The starting design is a 63-residue helical minibinder that lays its second and third helices against a ROK family protein from an unclassified Streptomyces.

Target sequence: MFLNDAHAFLLGEWRAGAARGHHRCVGITLGTGVGSAFAVDGDVRRTGPGVPPRGRVDLLREGGRPLEDWVSRRAILARYGGDEPDGSLDVREIADRARAGERRARHVFDETFTTLGTVLAPCLRAFDATALVVGGAMAASWDLIRPALRAGLGDTPVTLRAGALGENATLIGAAAYVT

Starting binder sequence: SEKEEIKKQLYKLFKKFKAKGDIKKASLVEEIINYIEKMDDNMSKAQKELLYSAYKEAIKFLQ

This is the structural model for those sequences.
Amino acid sequence: MFLNDAHAFLLGEWRAGAARGHHRCVGITLGTGVGSAFAVDGDVRRTGPGVPPRGRVDLLREGGRPLEDWVSRRAILARYGGDEPDGSLDVREIADRARAGERRARHVFDETFTTLGTVLAPCLRAFDATALVVGGAMAASWDLIRPALRAGLGDTPVTLRAGALGENATLIGAAAYVT
Amino acid sequence: SEKEEIKKQLYKLFKKFKAKGDIKKASLVEEIINYIEKMDDNMSKAQKELLYSAYKEAIKFLQ
């Protein structure tokens, strides 16, 4: 069985990166959609306390809508409401505008990632996670994501980190898995 | 250099898996080689050391 990208990401970060030393950890990948993995001592869990069906947080709902409708690349672009009719706007550009002080861009990031934190918090508490590690292409905007995500998590007692290995995490995780 | 030593070990693993017909492991090793070759020379020393440690861990797993 092939390891999916979120599982490989979490295993790589657990073995060699931001999740080292954490017995119970959760990984989130933020790309086109939302990927997730829940692990105990490197063993990926697809069931159990706090673990959504098949370990898939995208199946969780907020306001009657799937989590992916809040935090996907498409959802962020739609929420921003671009004035770029040629389709040139992307999430990196919105992030740059937020850093430059544009209130609409900041609001989109704040709302998106506060919602993510709010949805994840019950899972993390029930799973008894001590680390939440975030990767994927959108994690390049960690400076904007972390404060909002922390706010949504509230007092959930996890160490909140961006992945330390970049795209190498999935390769390291795959290496650990196939052996 | 540390980078070159790691690359040598990865190439040895690549040849091993190719010879065995283990296409999946050979492809994985090749991707790791590509990433280490693309490392930004201006990357911080701390980040380089972290990545080198991670690559060495992968080599241990694959041996």

All structures and binding effects described here are computed, and none is measured in a laboratory.

From helix 2, binder Leu28, Glu31, Ile32 and Tyr35 surround target Leu171, while binder Lys25 rests against target Val178. Helix 3 stretches from the target's Ala164 and Leu165 loop, past Asn168 and Ile172, to Ala175, Ala176 and Arg15. This is the initial working design, and each round is compared with the working design of the moment.

Q: Binder Leu28 sits against target Leu171, Ala174 and Ala175, and binder Leu62 also meets Ala175. What does Leu28Ile/Leu62His do?

A: Computed binding goes down sharply, and no reliable pose emerges. Isoleucine branches close to the backbone and histidine is more polar than leucine, so either could spoil the fit to this nonpolar patch.

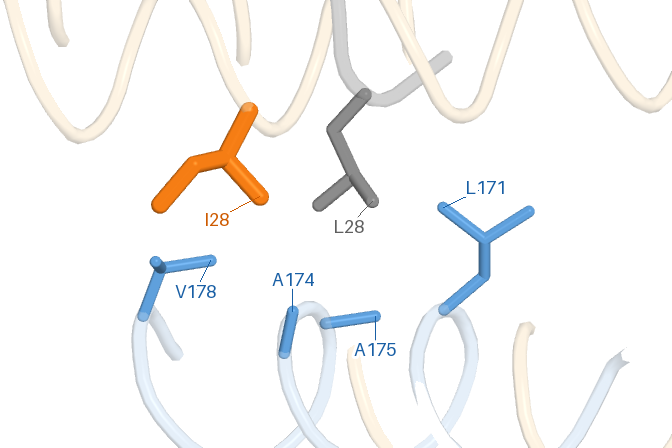
Leu28Ile is shown with the old side chain in gray, the new one in orange, and target Leu171, Ala174, Ala175 and Val178 in blue. Only one of the repeated predictions is pictured each time, with dashes for its possible hydrogen bonds; some don't hold up in repeat predictions, and the text doesn't count them.

Q: Binder Glu57, on helix 3, only grazes target Arg15. How does Glu57Val fare?

A: Predicted binding is essentially unchanged, so Glu57 stays. The valine brushes target Arg15, Ala16 and Ile172, while binder Phe61 loses contact with target Ala175. These small changes may cancel out.

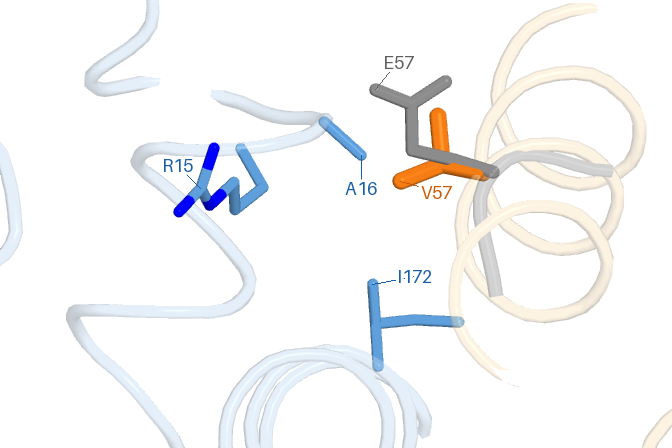
Glu57Val is shown with target Arg15, Ala16 and Ile172.

Q: Binder Glu31 leans on target Leu171. What follows from Glu31Ile?

A: The variant is a poorer predicted binder. Isoleucine still meets Leu171, so the contacts do not explain the loss. Perhaps this position prefers a flexible side chain with a polar tip.

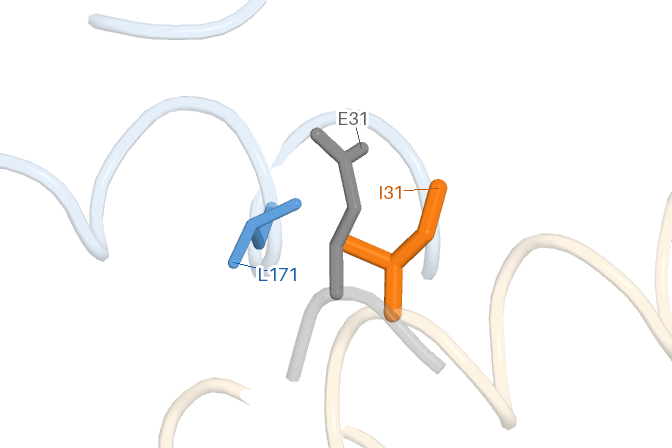
Glu31Ile appears beside target Leu171.

Q: Binder Leu28 and Ile32 both touch target Leu171, and binder Tyr55 hydrogen-bonds to target Asn168. What about Leu28Tyr/Ile32Lys/Tyr55Asn?

A: It underperforms badly in silico and cannot be placed with confidence. Extra bulk at 28, a charge against leucine at 32 and shorter reach at 55 are all plausible causes.

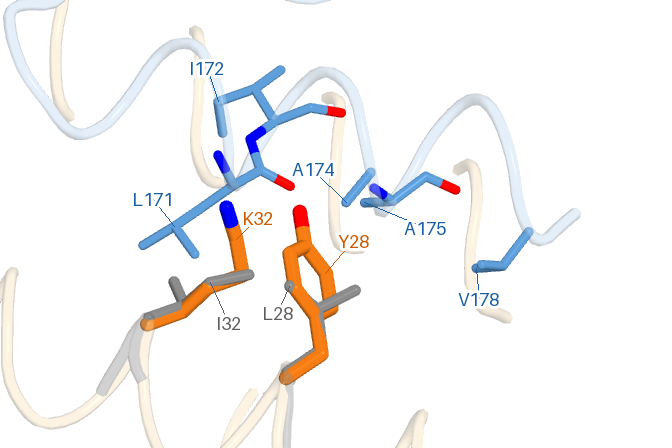
Leu28Tyr/Ile32Lys is laid onto the earlier design's pose, with target Leu171, Ile172, Ala174, Ala175 and Val178.

Q: Near the end of helix 3, binder Phe61 contacts target Arg15, Ala175, Ala176 and Thr179. What does Phe61Leu bring?

A: Computed binding goes up greatly, and this becomes the working design. Leucine keeps Arg15 and Ala176, and binder Glu57 now settles against Arg15. A smaller nonpolar side chain probably lets the helix seat better, even though it touches less of the target.

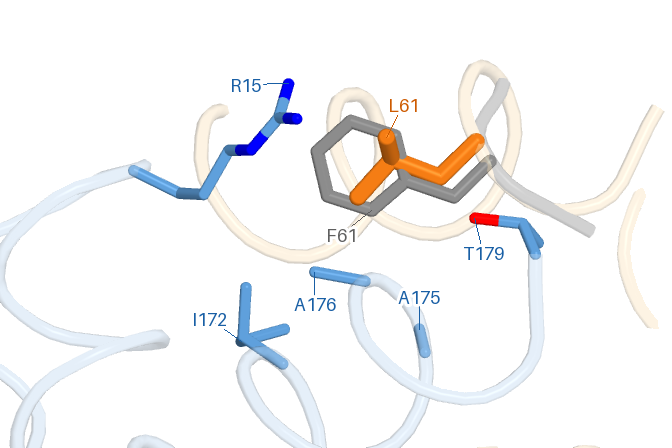
Phe61Leu is shown with target Arg15, Ile172, Ala175, Ala176 and Thr179.

Q: Binder Lys25 touches target Val178, Glu31 touches target Leu171, and Leu50 lies on the target's Ala164 and Leu165. How does Lys25Val/Glu31Trp/Leu50Arg compare?

A: It is expected to be a much weaker binder, and its placement is uncertain. Arginine may suit the nonpolar loop residues poorly, though either other mutation could be responsible.

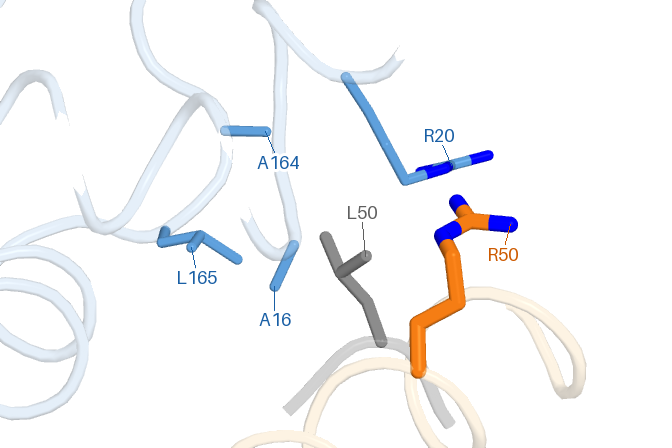
Leu50Arg appears with target Ala16, Arg20, Ala164 and Leu165.

Q: Binder Tyr35 hydrogen-bonds to target Glu167 and touches Leu171, while binder Ala54 nestles against target Leu165 and Ile172. What happens with Tyr35Trp/Ala54Glu?

A: The result is a far poorer predicted binder with no dependable pose. A larger, charged residue in alanine's nonpolar niche is a likely cause, but the bulky tryptophan may contribute.

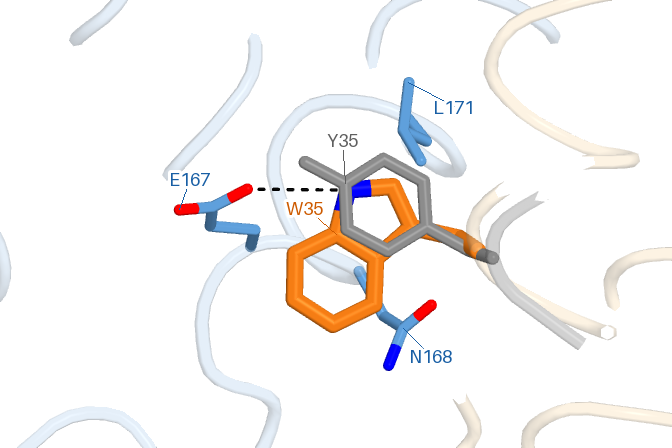
Tyr35Trp is shown with target Glu167, Asn168 and Leu171.

Q: Binder Glu57 now forms a salt bridge with target Arg15, and binder Ala58 skims target Ile172 and Ala175. What does Glu57Val/Ala58Gly do?

A: Computed binding drops steeply, leaving no clear docking arrangement. Valine was tolerated earlier, but now it removes a salt bridge, which may matter. Glycine may also loosen the helix.

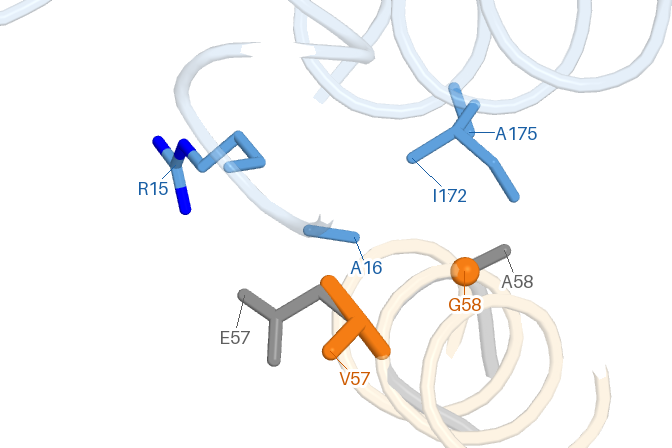
Glu57Val/Ala58Gly appears with target Arg15, Ala16, Ile172 and Ala175.

Q: Binder Leu51 rests on target Leu165 and Asn168. How does Leu51Phe fare?

A: It performs about equally in silico and is not kept. Phenylalanine retains only Leu165, suggesting that the ring fits but adds nothing useful.

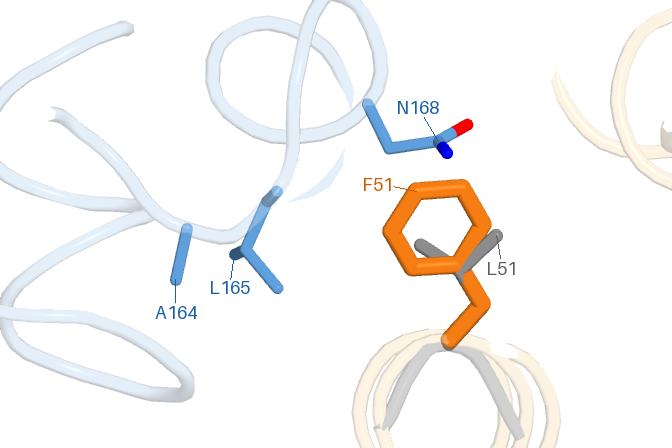
Leu51Phe is shown with target Ala164, Leu165 and Asn168.

Q: Binder Tyr55 lies against target Asn168 as well as hydrogen-bonding to it. What comes of Tyr55Arg?

A: This mutation alone makes a much poorer predicted binder, without a trustworthy pose. Arginine can also donate hydrogen bonds, so tyrosine's shape or neutrality probably matters.

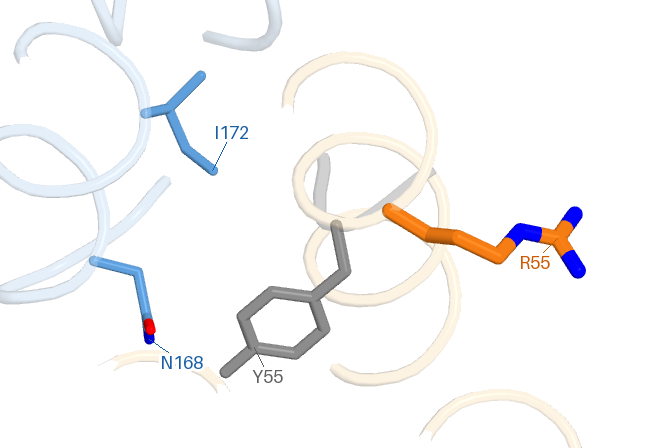
Tyr55Arg is laid onto the earlier design's pose, with target Asn168 and Ile172.

Q: Binder Glu57 both pairs its charge with target Arg15 and rests against it. What does Glu57Asp change?

A: Computed binding goes down. The salt bridge survives, but the snug contact with Arg15 disappears, as does that between binder Ala54 and target Leu165. Glutamate's extra carbon seems to help in this working design.

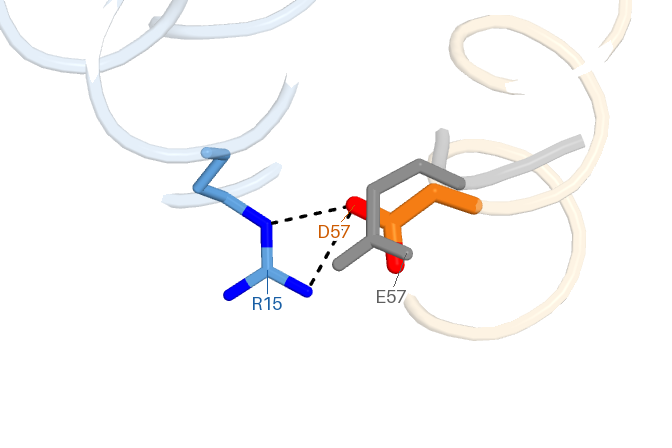
Glu57Asp appears beside target Arg15.

Q: Binder Ile36 has no lasting contact with the target, whereas Leu50 sits on target Ala164 and Leu165. What about Ile36Leu/Leu50Ile?

A: The pair outperforms the working design in silico, and both mutations carry forward. Ile50 only brushes the loop, and binder Glu57 keeps just its salt bridge to target Arg15. The contacts do not explain the gain; the binder's own helices might fit together better.

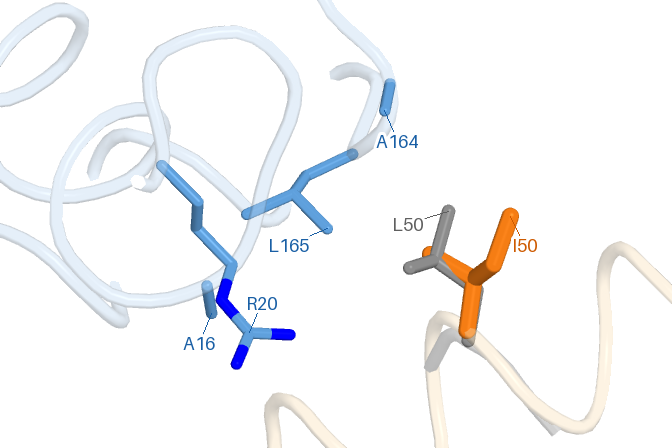
Leu50Ile is shown with target Ala16, Arg20, Ala164 and Leu165.

Q: Binder Gln47 hydrogen-bonds to the backbone of target Ala164, with binder Ile50 lightly touching the same loop. How does Gln47Asn/Ile50Lys do?

A: A far weaker binder is expected, and no convincing complex is predicted. Asparagine may be too short to reach the backbone, or lysine may be unwelcome beside the loop.

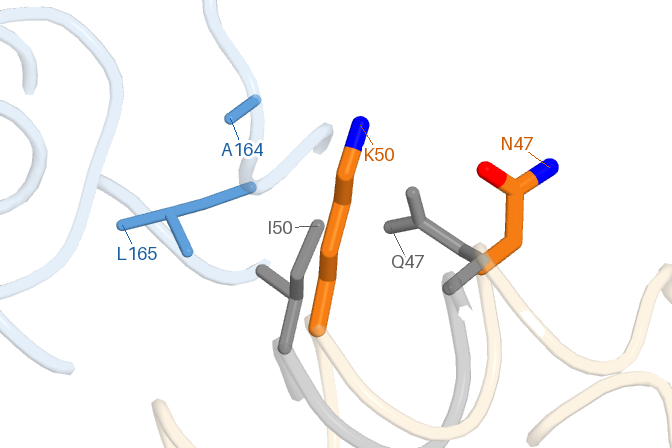
Gln47Asn/Ile50Lys appears with target Ala164 and Leu165.

Q: Binder Lys16, on helix 1, makes no consistent target contact. Binder Glu31 touches target Leu171, and Tyr35 meets target Glu167, Asn168 and Leu171. What does Lys16Arg/Glu31Lys/Tyr35Ser do?

A: It is a better predicted binder and becomes the working design. Lys31 still leans on Leu171, while Ser35 hydrogen-bonds to Asn168 in place of tyrosine's bond to Glu167. Binder Leu51 loses Asn168, and Arg16 stays out of the interface. The new bond may help, as may a positive charge in the region of Glu167, but no single mutation can take the credit.

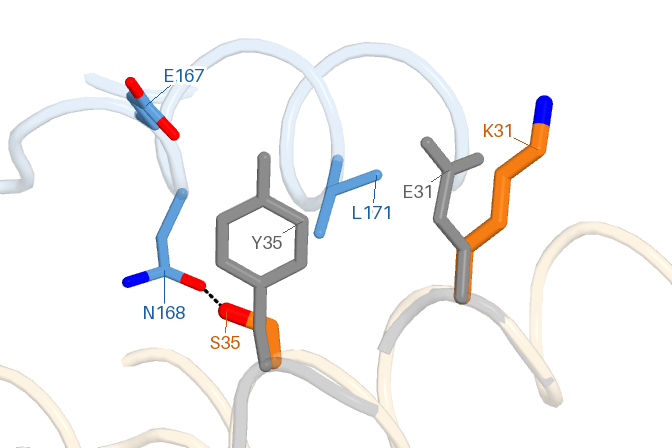
Glu31Lys/Tyr35Ser is shown with target Glu167, Asn168 and Leu171.

Q: Binder Leu51 touches target Leu165, and binder Glu57 bridges to target Arg15. What results from Leu51Arg/Glu57Asn?

A: The variant underperforms heavily in silico, with its position on the target unresolved. It puts a charge at a nonpolar contact and removes a charge pair, and either could explain the loss.

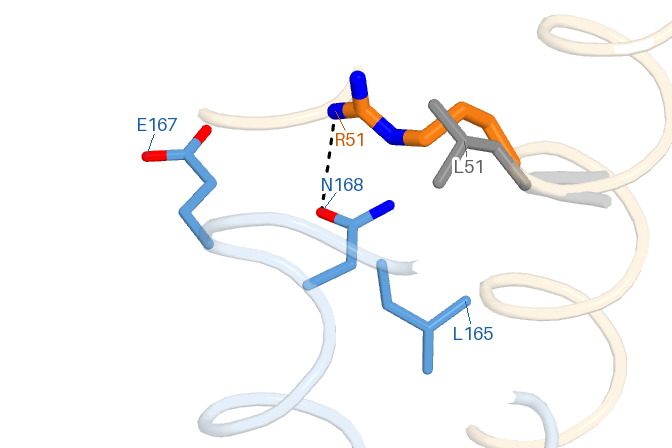
Leu51Arg appears with target Leu165, Glu167 and Asn168.

The best design overall carries Lys16Arg/Glu31Lys/Tyr35Ser/Ile36Leu/Leu50Ile/Phe61Leu. It is a far better predicted binder than the start, with a confidently modelled interface.

Final binder sequence: SEKEEIKKQLYKLFKRFKAKGDIKKASLVEKIINSLEKMDDNMSKAQKEILYSAYKEAIKLLQ

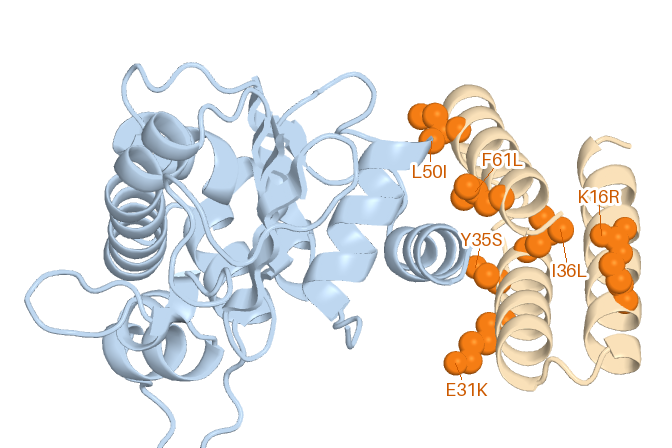
The final complex shows the target in pale blue and the binder in pale orange, with side chains that differ from the start as orange spheres.

For this target, the predictions favor modestly sized nonpolar side chains along the helical surface. Binder Leu28 and Ile32 cover target Leu171, binder Leu51 and Ala54 cover target Leu165 and Ile172, and binder Leu61 and Leu62 meet the area around target Ala175. Leucine in place of phenylalanine at 61 is the clearest single gain.

They also favor well-placed polar groups: Gln47 for the backbone of target Ala164, Tyr55 and probably Ser35 for target Asn168, and glutamate over aspartate at 57 for target Arg15. Position 31 appears to suit a long side chain with a charged tip.

The predictions argue directly against isoleucine at 31, arginine at 55 and aspartate at 57. More tentatively, since these mutations come only in combinations, they disfavor replacing Leu28 or Leu62, shortening Gln47, placing glycine at 58, and adding charges at 32, 50, 51 or 54.